# Designing a nanobody against a Cellulophaga AIG2-like protein

The target is a gamma-glutamylcyclotransferase AIG2-like domain-containing protein from Cellulophaga.

Target sequence: MNTYLFSYGSLQEIEVQLKLYGRKLIGVKDSLQGYQISDEKVAALYPILIKATEKNSSVNGLVFQISAKELVVSDDYEGHEYHRIAITLTSGKKAWCYVKPQ

Starting nanobody, numbered sequentially along the chain: QVQLVESGGGLVQAGASLRLSCAASGSTFDNLRNVVGWYRQAPGKQRELVAAILLAGGRTNYADSVKGRFTISRDRAKNMVYLQMNSLKPEDTAVYYCNFKSLGRSSAEDSWGQGTQVTVSS

A model of the two together, with the target as the first chain:
């Protein structure tokens, strides 16, 4: 069963995709309304998605179609620092997205 | 279980250069989520980030106070991370710590070295 994953971070990188999935993913540009990238980072490098304080804020990224097996691999890659939430993108597409737990 | 040993600290005059080294042992540098950071702590101050490098791909991040003066680099063949510190100032005086973080469900790690003292006299 296939699903969509929205990435604003390192899952967009081809080196990461090849190592994790054994294939290059096809990404489509999209955005997530009502969110912004925090000034804080995980491990000094990884972005944190937070709800925006301004209504018109959005985060650009890529959406990928992935398998259920690939979603499990993605969970392991994102680790304990992030968890998955369901979102609706600007395009109307429903997808998963990783965020840092509150 | 990564073990970290810092070296290269010392007492120098303002304007001088130093290179700090961090030798890592135990784990490979090939994990996609492995980050090495240099942090520093001056007396009476909170520990602050100086620079970080993603071991895969080499992406870096620097504190504003050191941009243009400090460079972080890695040698994956030797399991070494370096901090080249140029144009040193008295405010750079601190104990410098190497930190290794591995982020993943099955391999999370957060390891620190013992630190190396850097003292910059005016």
């Amino acid at each position: 069963m296939n699903t969509y994953l929205f990435s604003y971070g390192s899952l967009q990188e081809i080196e990461v995709q090849l190592k994790l999935y054994g294939r290059k993913l096809i990404g489509v540009k999209d955005s997530l309304q009502g969110y912004q990238i925090s000034d804080e980072k995980v491990a000094a490098l990884y972005p944190i998605l937070i709800k925006a304080t301004e209504k018109n804020s959005s985060v650009n990224g890529l959406v990928f179609q992935i398998s259920a097996k690939e979603l499990v691999v993605s969970d392991d890659y994102e680790g304990h620092e992030y968890h998955r939430i369901a979102i609706t993108l600007t395009s109307g597409k429903k997808a998963w997205c990783y965020v840092k737990p509150q | 279980q990564v073990q970290l040993v810092e070296s290269g600290g010392g007492l120098v005059q303002a304007g001088a250069s130093l290179r700090l080294s961090c030798a890592a042992s135990g784990s490979t540098f090939d994990n996609l989520r492995n980050v090495v950071g240099w942090y520093r702590q001056a007396p009476g101050k909170q520990r602050e980030l100086v620079a970080a490098i993603l071991l895969a791909g080499g992406r870096t991040n620097y504190a504003d106070s050191v941009k243009g003066r400090f460079t972080i680099s890695r040698d994956r063949a030797k399991n070494m991370v370096y901090l080249q510190m140029n144009s040193l100032k008295p405010e750079d005086t601190a104990v410098y710590y190497c930190n290794f973080k591995s982020l993943g469900r099955s391999s999370a790690e957060d390891s620190w070295g013992q630190g190396t003292q850097v003292t910059v006299s005016s």

All structures and binding outcomes here come from a structure prediction model, not from measurements.

## Candidate 1: Thr60Ile

When Thr60Ile is introduced into the starting nanobody, our first template, predicted binding holds steady. This CDR2 mutation replaces a hydroxyl with hydrocarbon, but the model cannot place either version reliably on the target. The template stays.

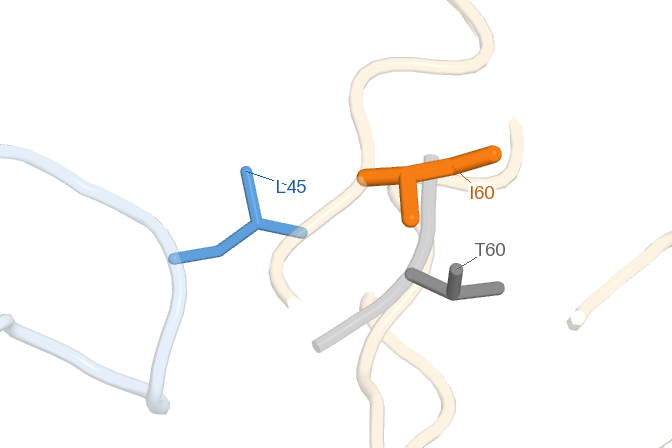
Thr60Ile near target Leu45, with the old side chain in gray, the new one in orange and target residues in blue. Only one of the repeated predictions is pictured each time, with dashes for its possible hydrogen bonds; the description keeps to bonds found in a majority of the models.

## Candidate 2: Arg33Ala + Ile53Pro

The Arg33Ala + Ile53Pro variant has lower predicted affinity than the template. CDR1 loses a long, charged side chain and CDR2 gains a rigid ring. With the binding position still uncertain, contacts cannot explain the decline.

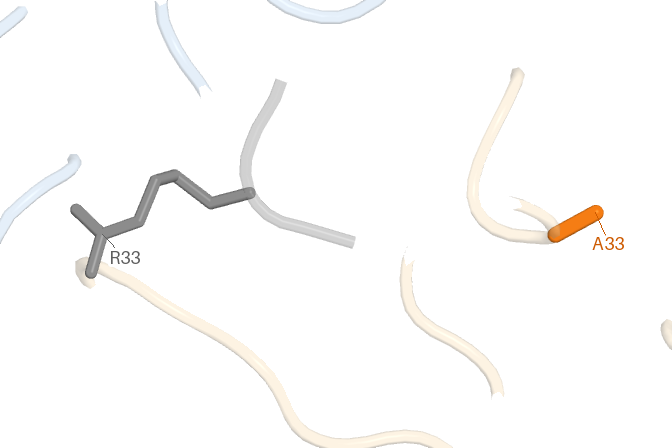
Arg33Ala, with the old binder overlaid on the new pose and no target residue near enough to draw.

## Candidate 3: Leu54Ile

Per the model, Leu54Ile moves binding neither up nor down. Shifting the branch point of this hydrophobic CDR2 side chain still gives no dependable complex, so the template is unchanged.

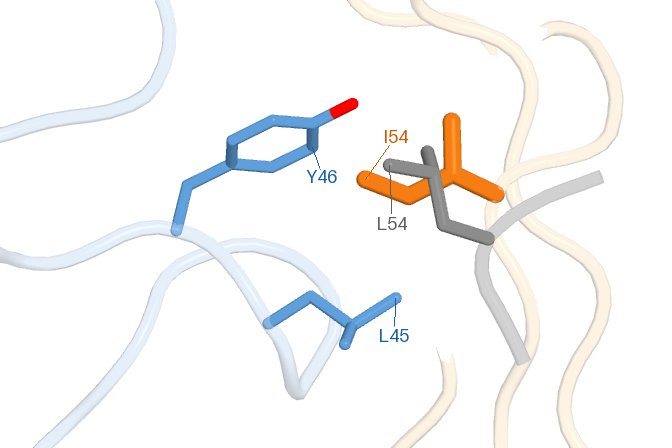
Leu54Ile with target Leu45 and Tyr46.

## Candidate 4: Arg33Lys + Arg59Met

When Arg33Lys + Arg59Met goes into the template, predicted binding improves greatly, and a well-defined complex appears. In CDR1, Lys33 lies against target Tyr46 and Tyr77. Its backbone hydrogen-bonds to Tyr46, and its side chain to the backbone of target Tyr77 and Glu78. In CDR2, Met59 contacts target Gly9, Ser10, Glu13, Leu45 and Tyr46, and its backbone bonds to Glu13.

Lysine's chemistry fits here, with a hydrocarbon stem for the aromatic rings and an amine for the carbonyls. Neither mutation can claim the gain alone, and both enter the template.

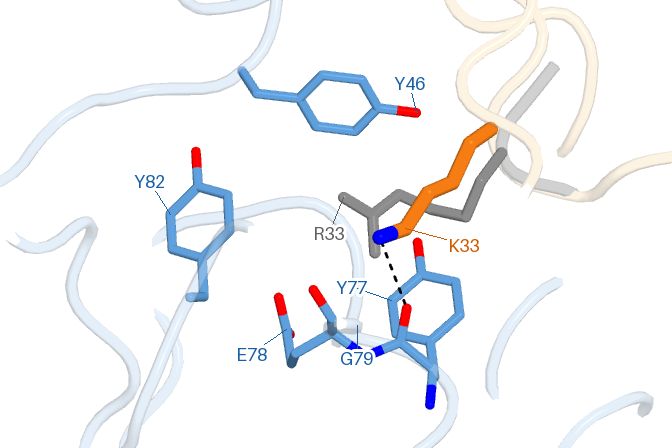
Arg33Lys with target Tyr46, Tyr77, Glu78 and Tyr82.

## Candidate 5: Ile53Leu + Met59Asn

The Ile53Leu + Met59Asn variant has far lower predicted affinity, and the defined pose is lost. Binder Ile53 only grazes target Leu45 in the template, while Met59 covers a broad patch. Short, polar asparagine may be a poor substitute there, though Leu53 could also disturb CDR2. We keep the template.

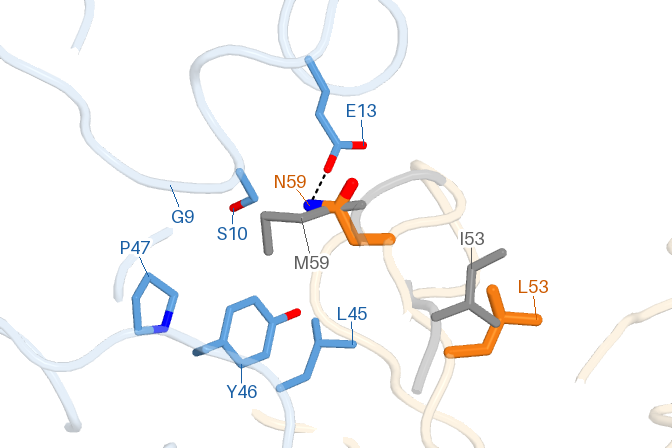
Met59Asn and Ile53Leu with target Ser10, Glu13, Leu45 and Tyr46.

## Candidate 6: Leu54Pro

Per the model, Leu54Pro moves binding upward. Binder Leu54 touches target Leu45 and Tyr46, whereas proline keeps only Leu45. Meanwhile, binder Lys33 trades its bonds to the target backbone for a salt bridge with Glu78. The backbone of binder Ala56 gains a hydrogen bond to target Lys19, and binder Leu32 leaves target Leu20.

Since the side chain itself touches less, the benefit may come from proline holding CDR2 in a useful shape. Pro54 joins the template.

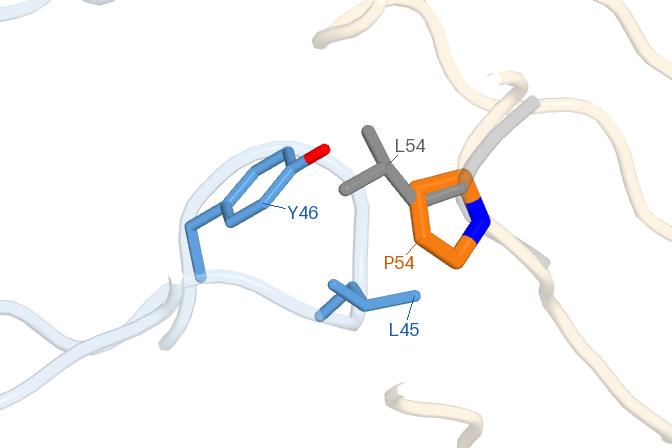
Leu54Pro with target Leu45 and Tyr46, the old binder overlaid on the new pose.

## Candidate 7: Leu32Ile

With Leu32Ile in the template, predicted binding holds steady. In CDR1, isoleucine keeps leucine's contacts with target Lys19 and Tyr77 and also reaches Leu20, while binder Lys33 regains its bond to the backbone of target Glu78. These additions bring no clear advantage, so Leu32 stays.

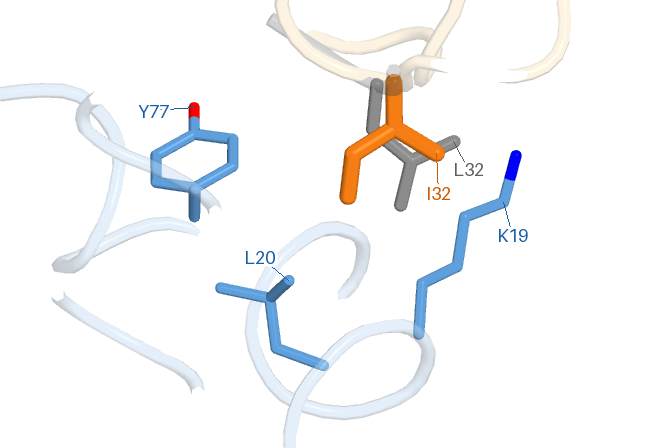
Leu32Ile with target Lys19, Leu20 and Tyr77.

## Candidate 8: Ala56Ser

The Ala56Ser variant has higher predicted affinity. Both versions of this CDR2 residue bond to target Lys19 through the backbone, so no new hydroxyl contact explains it. Elsewhere, binder Ala52 settles on target Leu45 and binder Ala108 on target His80, while binder Leu103 leaves target Ala43. The framework's Arg76 also moves away from the similarly charged Lys19.

A small reseating of the nanobody may account for the gain. Ser56 is carried forward.

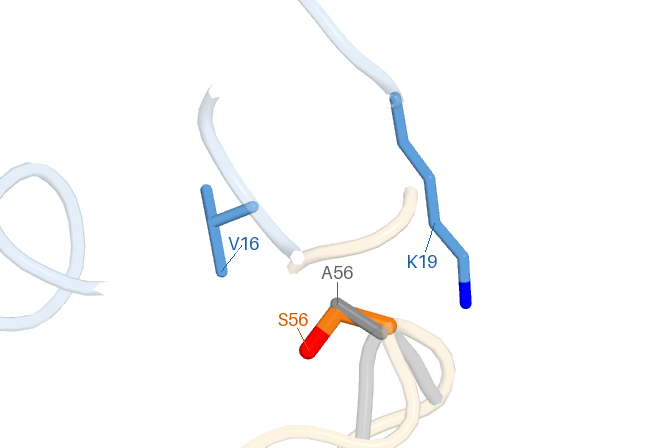
Ala56Ser with target Val16 and Lys19.

## Candidate 9: Lys33Arg + Gly104Ala

Per the model, Lys33Arg + Gly104Ala moves binding downward. Arginine keeps lysine's contacts, including the salt bridge to target Glu78, and adds bonds to the target backbone. In CDR3, however, Ala104 loses glycine's backbone hydrogen bond to target His80.

Binder Asn31, Leu32 and Ser56 also lose contacts, and new salt bridges from binder Arg74 and Arg76 to target Glu15 do not rescue the design. Ala104 is a plausible cause, but the pair cannot be separated.

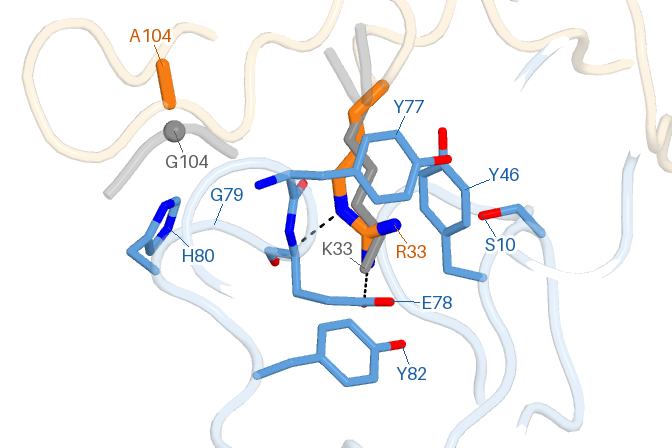
Lys33Arg and Gly104Ala with target Tyr46, Tyr77, Glu78 and His80.

## Candidate 10: Met59Phe + Gly104Thr

When Met59Phe + Gly104Thr is introduced, predicted binding declines. By now binder Met59 contacts only target Glu13, and phenylalanine preserves both that packing and the backbone bond. Thr104 likewise keeps the bond to target His80.

Binder Arg105 swaps packing on target Asp76 for a bond to the backbone of Asp75, and binder Arg76 returns toward target Lys19. These shifts do not clearly explain the loss or assign it to either mutation.

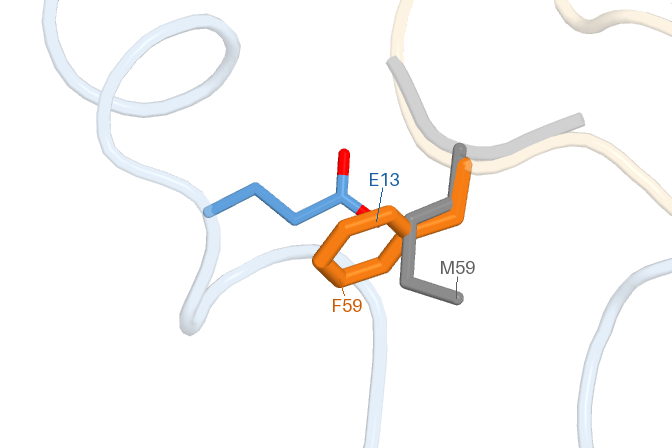
Met59Phe with target Glu13.

## Candidate 11: Gly104Leu

The Gly104Leu variant has far lower predicted affinity. Leucine loses the backbone bond to target His80 and hardly contacts that residue. Binder Asn31 and Arg105 both let go of target Asp76, and binder Ala52 leaves target Leu45.

This single mutation shows that position 104 matters. Glycine probably allows a close approach or backbone shape that side chains hinder, which would also fit the alanine and threonine results.

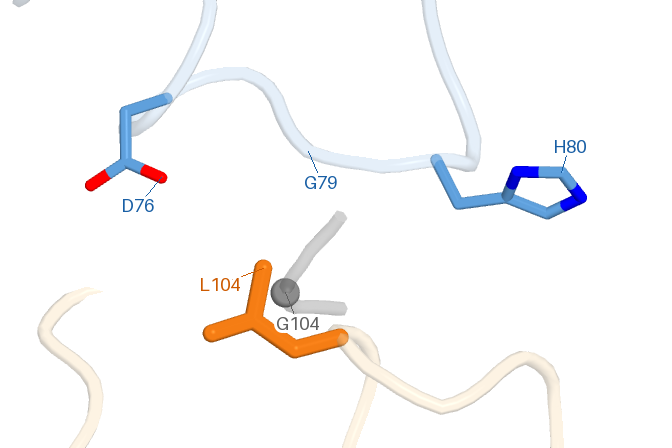
Gly104Leu with target Asp76, Gly79 and His80.

## Candidate 12: Leu32Asp + Thr60Ile

Per the model, Leu32Asp + Thr60Ile moves binding downward. Binder Leu32 rests against target Lys19 and Tyr77, but aspartate only brushes Tyr77 and forms no salt bridge with Lys19. Binder position 60 stays at the fringe of target Leu45 either way.

Lost hydrophobic packing is the likelier cause, although Ile60 may contribute. The template stands.

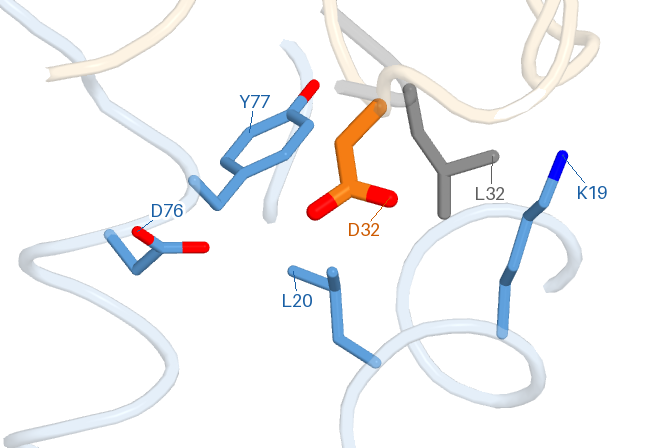
Leu32Asp with target Lys19, Leu20, Asp76 and Tyr77.

## Candidate 13: Lys33Asn

Introducing Lys33Asn makes predicted binding decline. Asparagine still contacts target Tyr46 and Tyr77, keeps the backbone bond to Tyr46 and adds a bond to the Tyr77 backbone. It loses the salt bridge to target Glu78 and the packing on Glu78 and Tyr82. This site appears to reward length and positive charge, and asparagine offers neither.

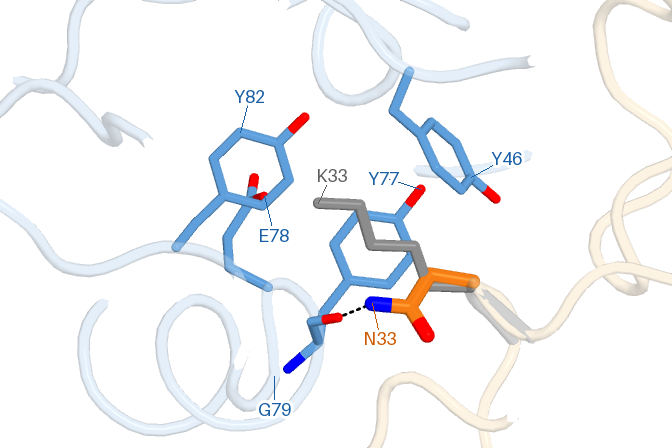
Lys33Asn with target Tyr46, Tyr77, Glu78 and Tyr82.

## Candidate 14: Ser56Ala + Ser102Gly

The Ser56Ala + Ser102Gly variant has lower predicted affinity. Ala56 keeps the backbone bond to target Lys19, but binder Arg74 and Arg76 now sit near that positive charge. In CDR3, Gly102 gives up serine's faint contact with target His80.

The result agrees with candidate 8's preference for Ser56, though glycine may also loosen CDR3. Both serines stay.

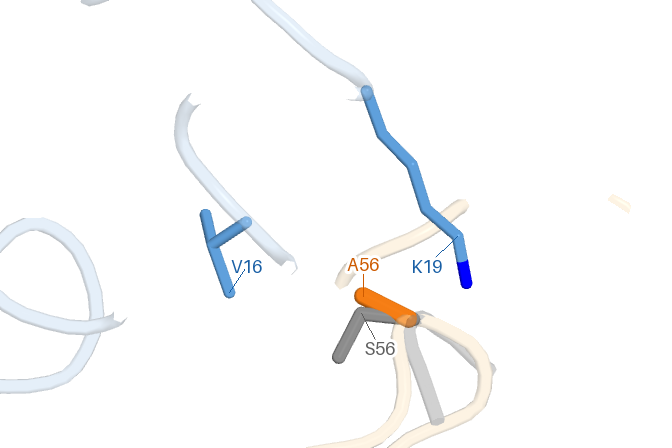
Ser56Ala with target Val16 and Lys19.

## Candidate 15: Leu32Ile + Leu103Met

Per the model, Leu32Ile + Leu103Met moves binding upward. Ile32 again adds target Leu20 to its contacts. In CDR3, Met103 keeps leucine's packing on target Val42 and Tyr46 and extends to Glu81. Its backbone still pairs with that of target His80, though another bond to His80 is lost.

Methionine's flexible reach may suit this surface. Leu32Ile alone was neutral, which points toward Met103, but that was on an earlier template. Both mutations are carried forward.

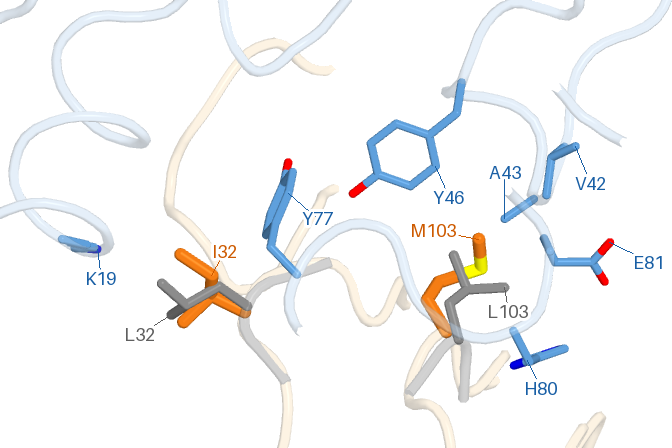
Leu103Met and Leu32Ile with target Lys19, Val42, Tyr46, Tyr77, His80 and Glu81.

## Candidate 16: Gly104Pro

When Gly104Pro enters the template, predicted binding declines sharply. Proline lies against target His80 and Glu81, but glycine's backbone bond to His80 is gone. Binder Asn31 loses its bonds to the backbone of target Asp76 and Tyr77, and binder Ile32 leaves target Leu20.

Binder Asn61 and Arg105 find new contacts, without making up the loss. Proline is rigid and lacks a backbone NH, so it probably cannot reproduce glycine's fit.

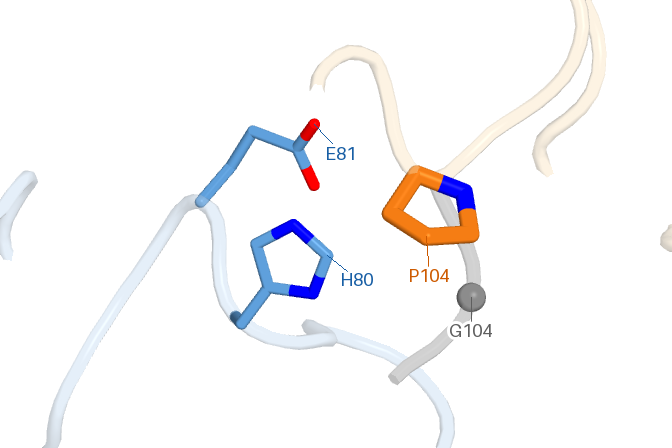
Gly104Pro with target His80 and Glu81.

## Candidate 17: Gly57His + Gly104Pro

The Gly57His + Gly104Pro variant has far lower predicted affinity. In CDR2, Gly57 only skims target Glu15 and Lys19, whereas histidine rests on Glu15 and bonds to it through the backbone. Pro104 again loses the bond to target His80, and binder Asn31 again loses its bonds.

Gly104Pro alone causes a large drop, so we learn only that His57 does not rescue it.

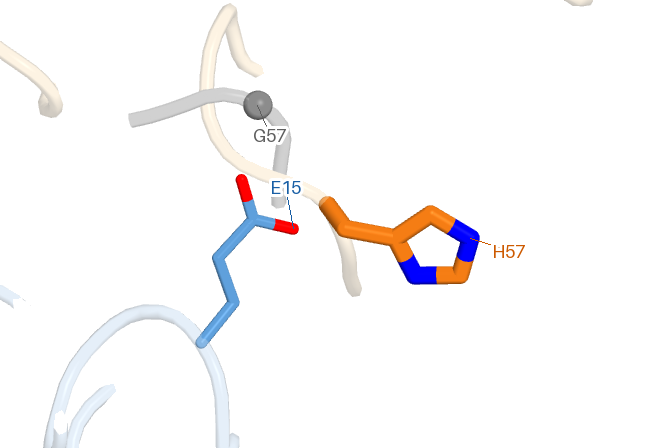
Gly57His with target Glu15.

## Candidate 18: Ala52Gly + Arg105Leu

Per the model, Ala52Gly + Arg105Leu moves binding downward. In CDR2, removing alanine's methyl group leaves little contact with target Leu45. In CDR3, Leu105 covers target Asp76 and Gly79 as arginine does, but brings no positive charge to this acidic area. Either change could be responsible, and neither is kept.

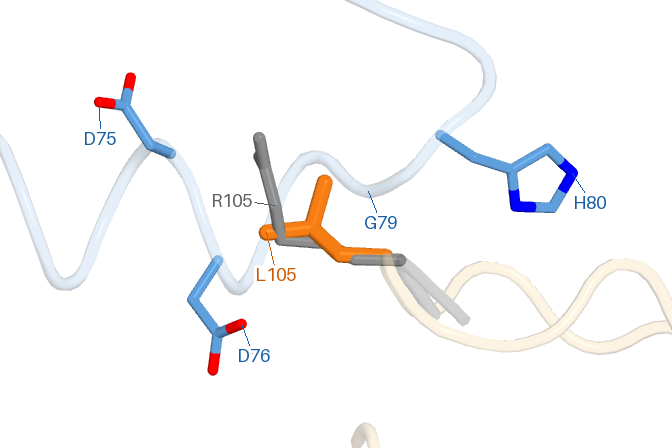
Arg105Leu with target Asp75, Asp76, Gly79 and His80.

## The best design and what the target wants

The best design is candidate 15, carrying Leu32Ile + Arg33Lys + Leu54Pro + Ala56Ser + Arg59Met + Leu103Met. It is predicted to bind far better than the starting nanobody, with a confidently modelled interface.

Final sequence: QVQLVESGGGLVQAGASLRLSCAASGSTFDNIKNVVGWYRQAPGKQRELVAAIPLSGGMTNYADSVKGRFTISRDRAKNMVYLQMNSLKPEDTAVYYCNFKSMGRSSAEDSWGQGTQVTVSS

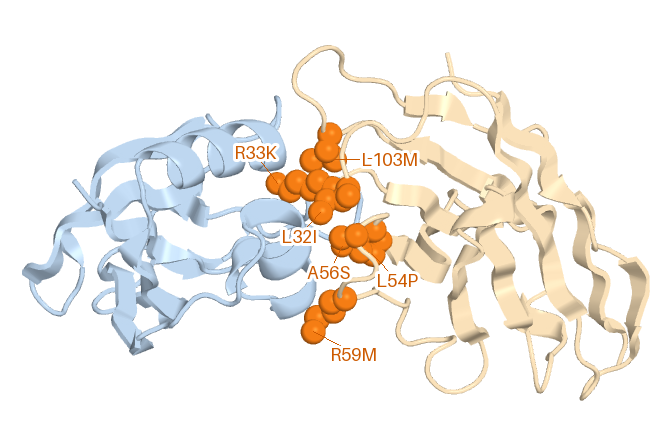
The final complex, with the target in pale blue, the binder in pale orange and side chains that differ from the start as orange spheres.

In CDR1, the predictions favor a long, positive side chain at 33, lying against target Tyr46 and Tyr77 and pairing with Glu78. Lysine has the best support. Position 32 suits leucine or isoleucine against target Lys19 and Tyr77, while Asn31 bonds to the backbone of target Asp76 and Tyr77.

Around target Ala43, Ala44 and Leu45, the modelled binder presents nonpolar side chains: Val35, Leu49, Ala52 and Pro54. The predictions also favor Ser56 and Met59, whose backbones bond to target Lys19 and Glu13.

In CDR3, they favor a flexible hydrophobic residue at 103 over target Val42 and Tyr46, followed by glycine at 104, with both backbones engaging target His80. Arg105 is worth retaining beside target Asp76.

The predictions argue most strongly against a side chain at 104, since every candidate with one fares worse. They also disfavor a short, neutral residue at 33 and, less certainly, aspartate at 32 or asparagine at 59. Positive charge near target Lys19 accompanies several weaker candidates and may be worth avoiding, though binder Arg76 sits there in the best design too.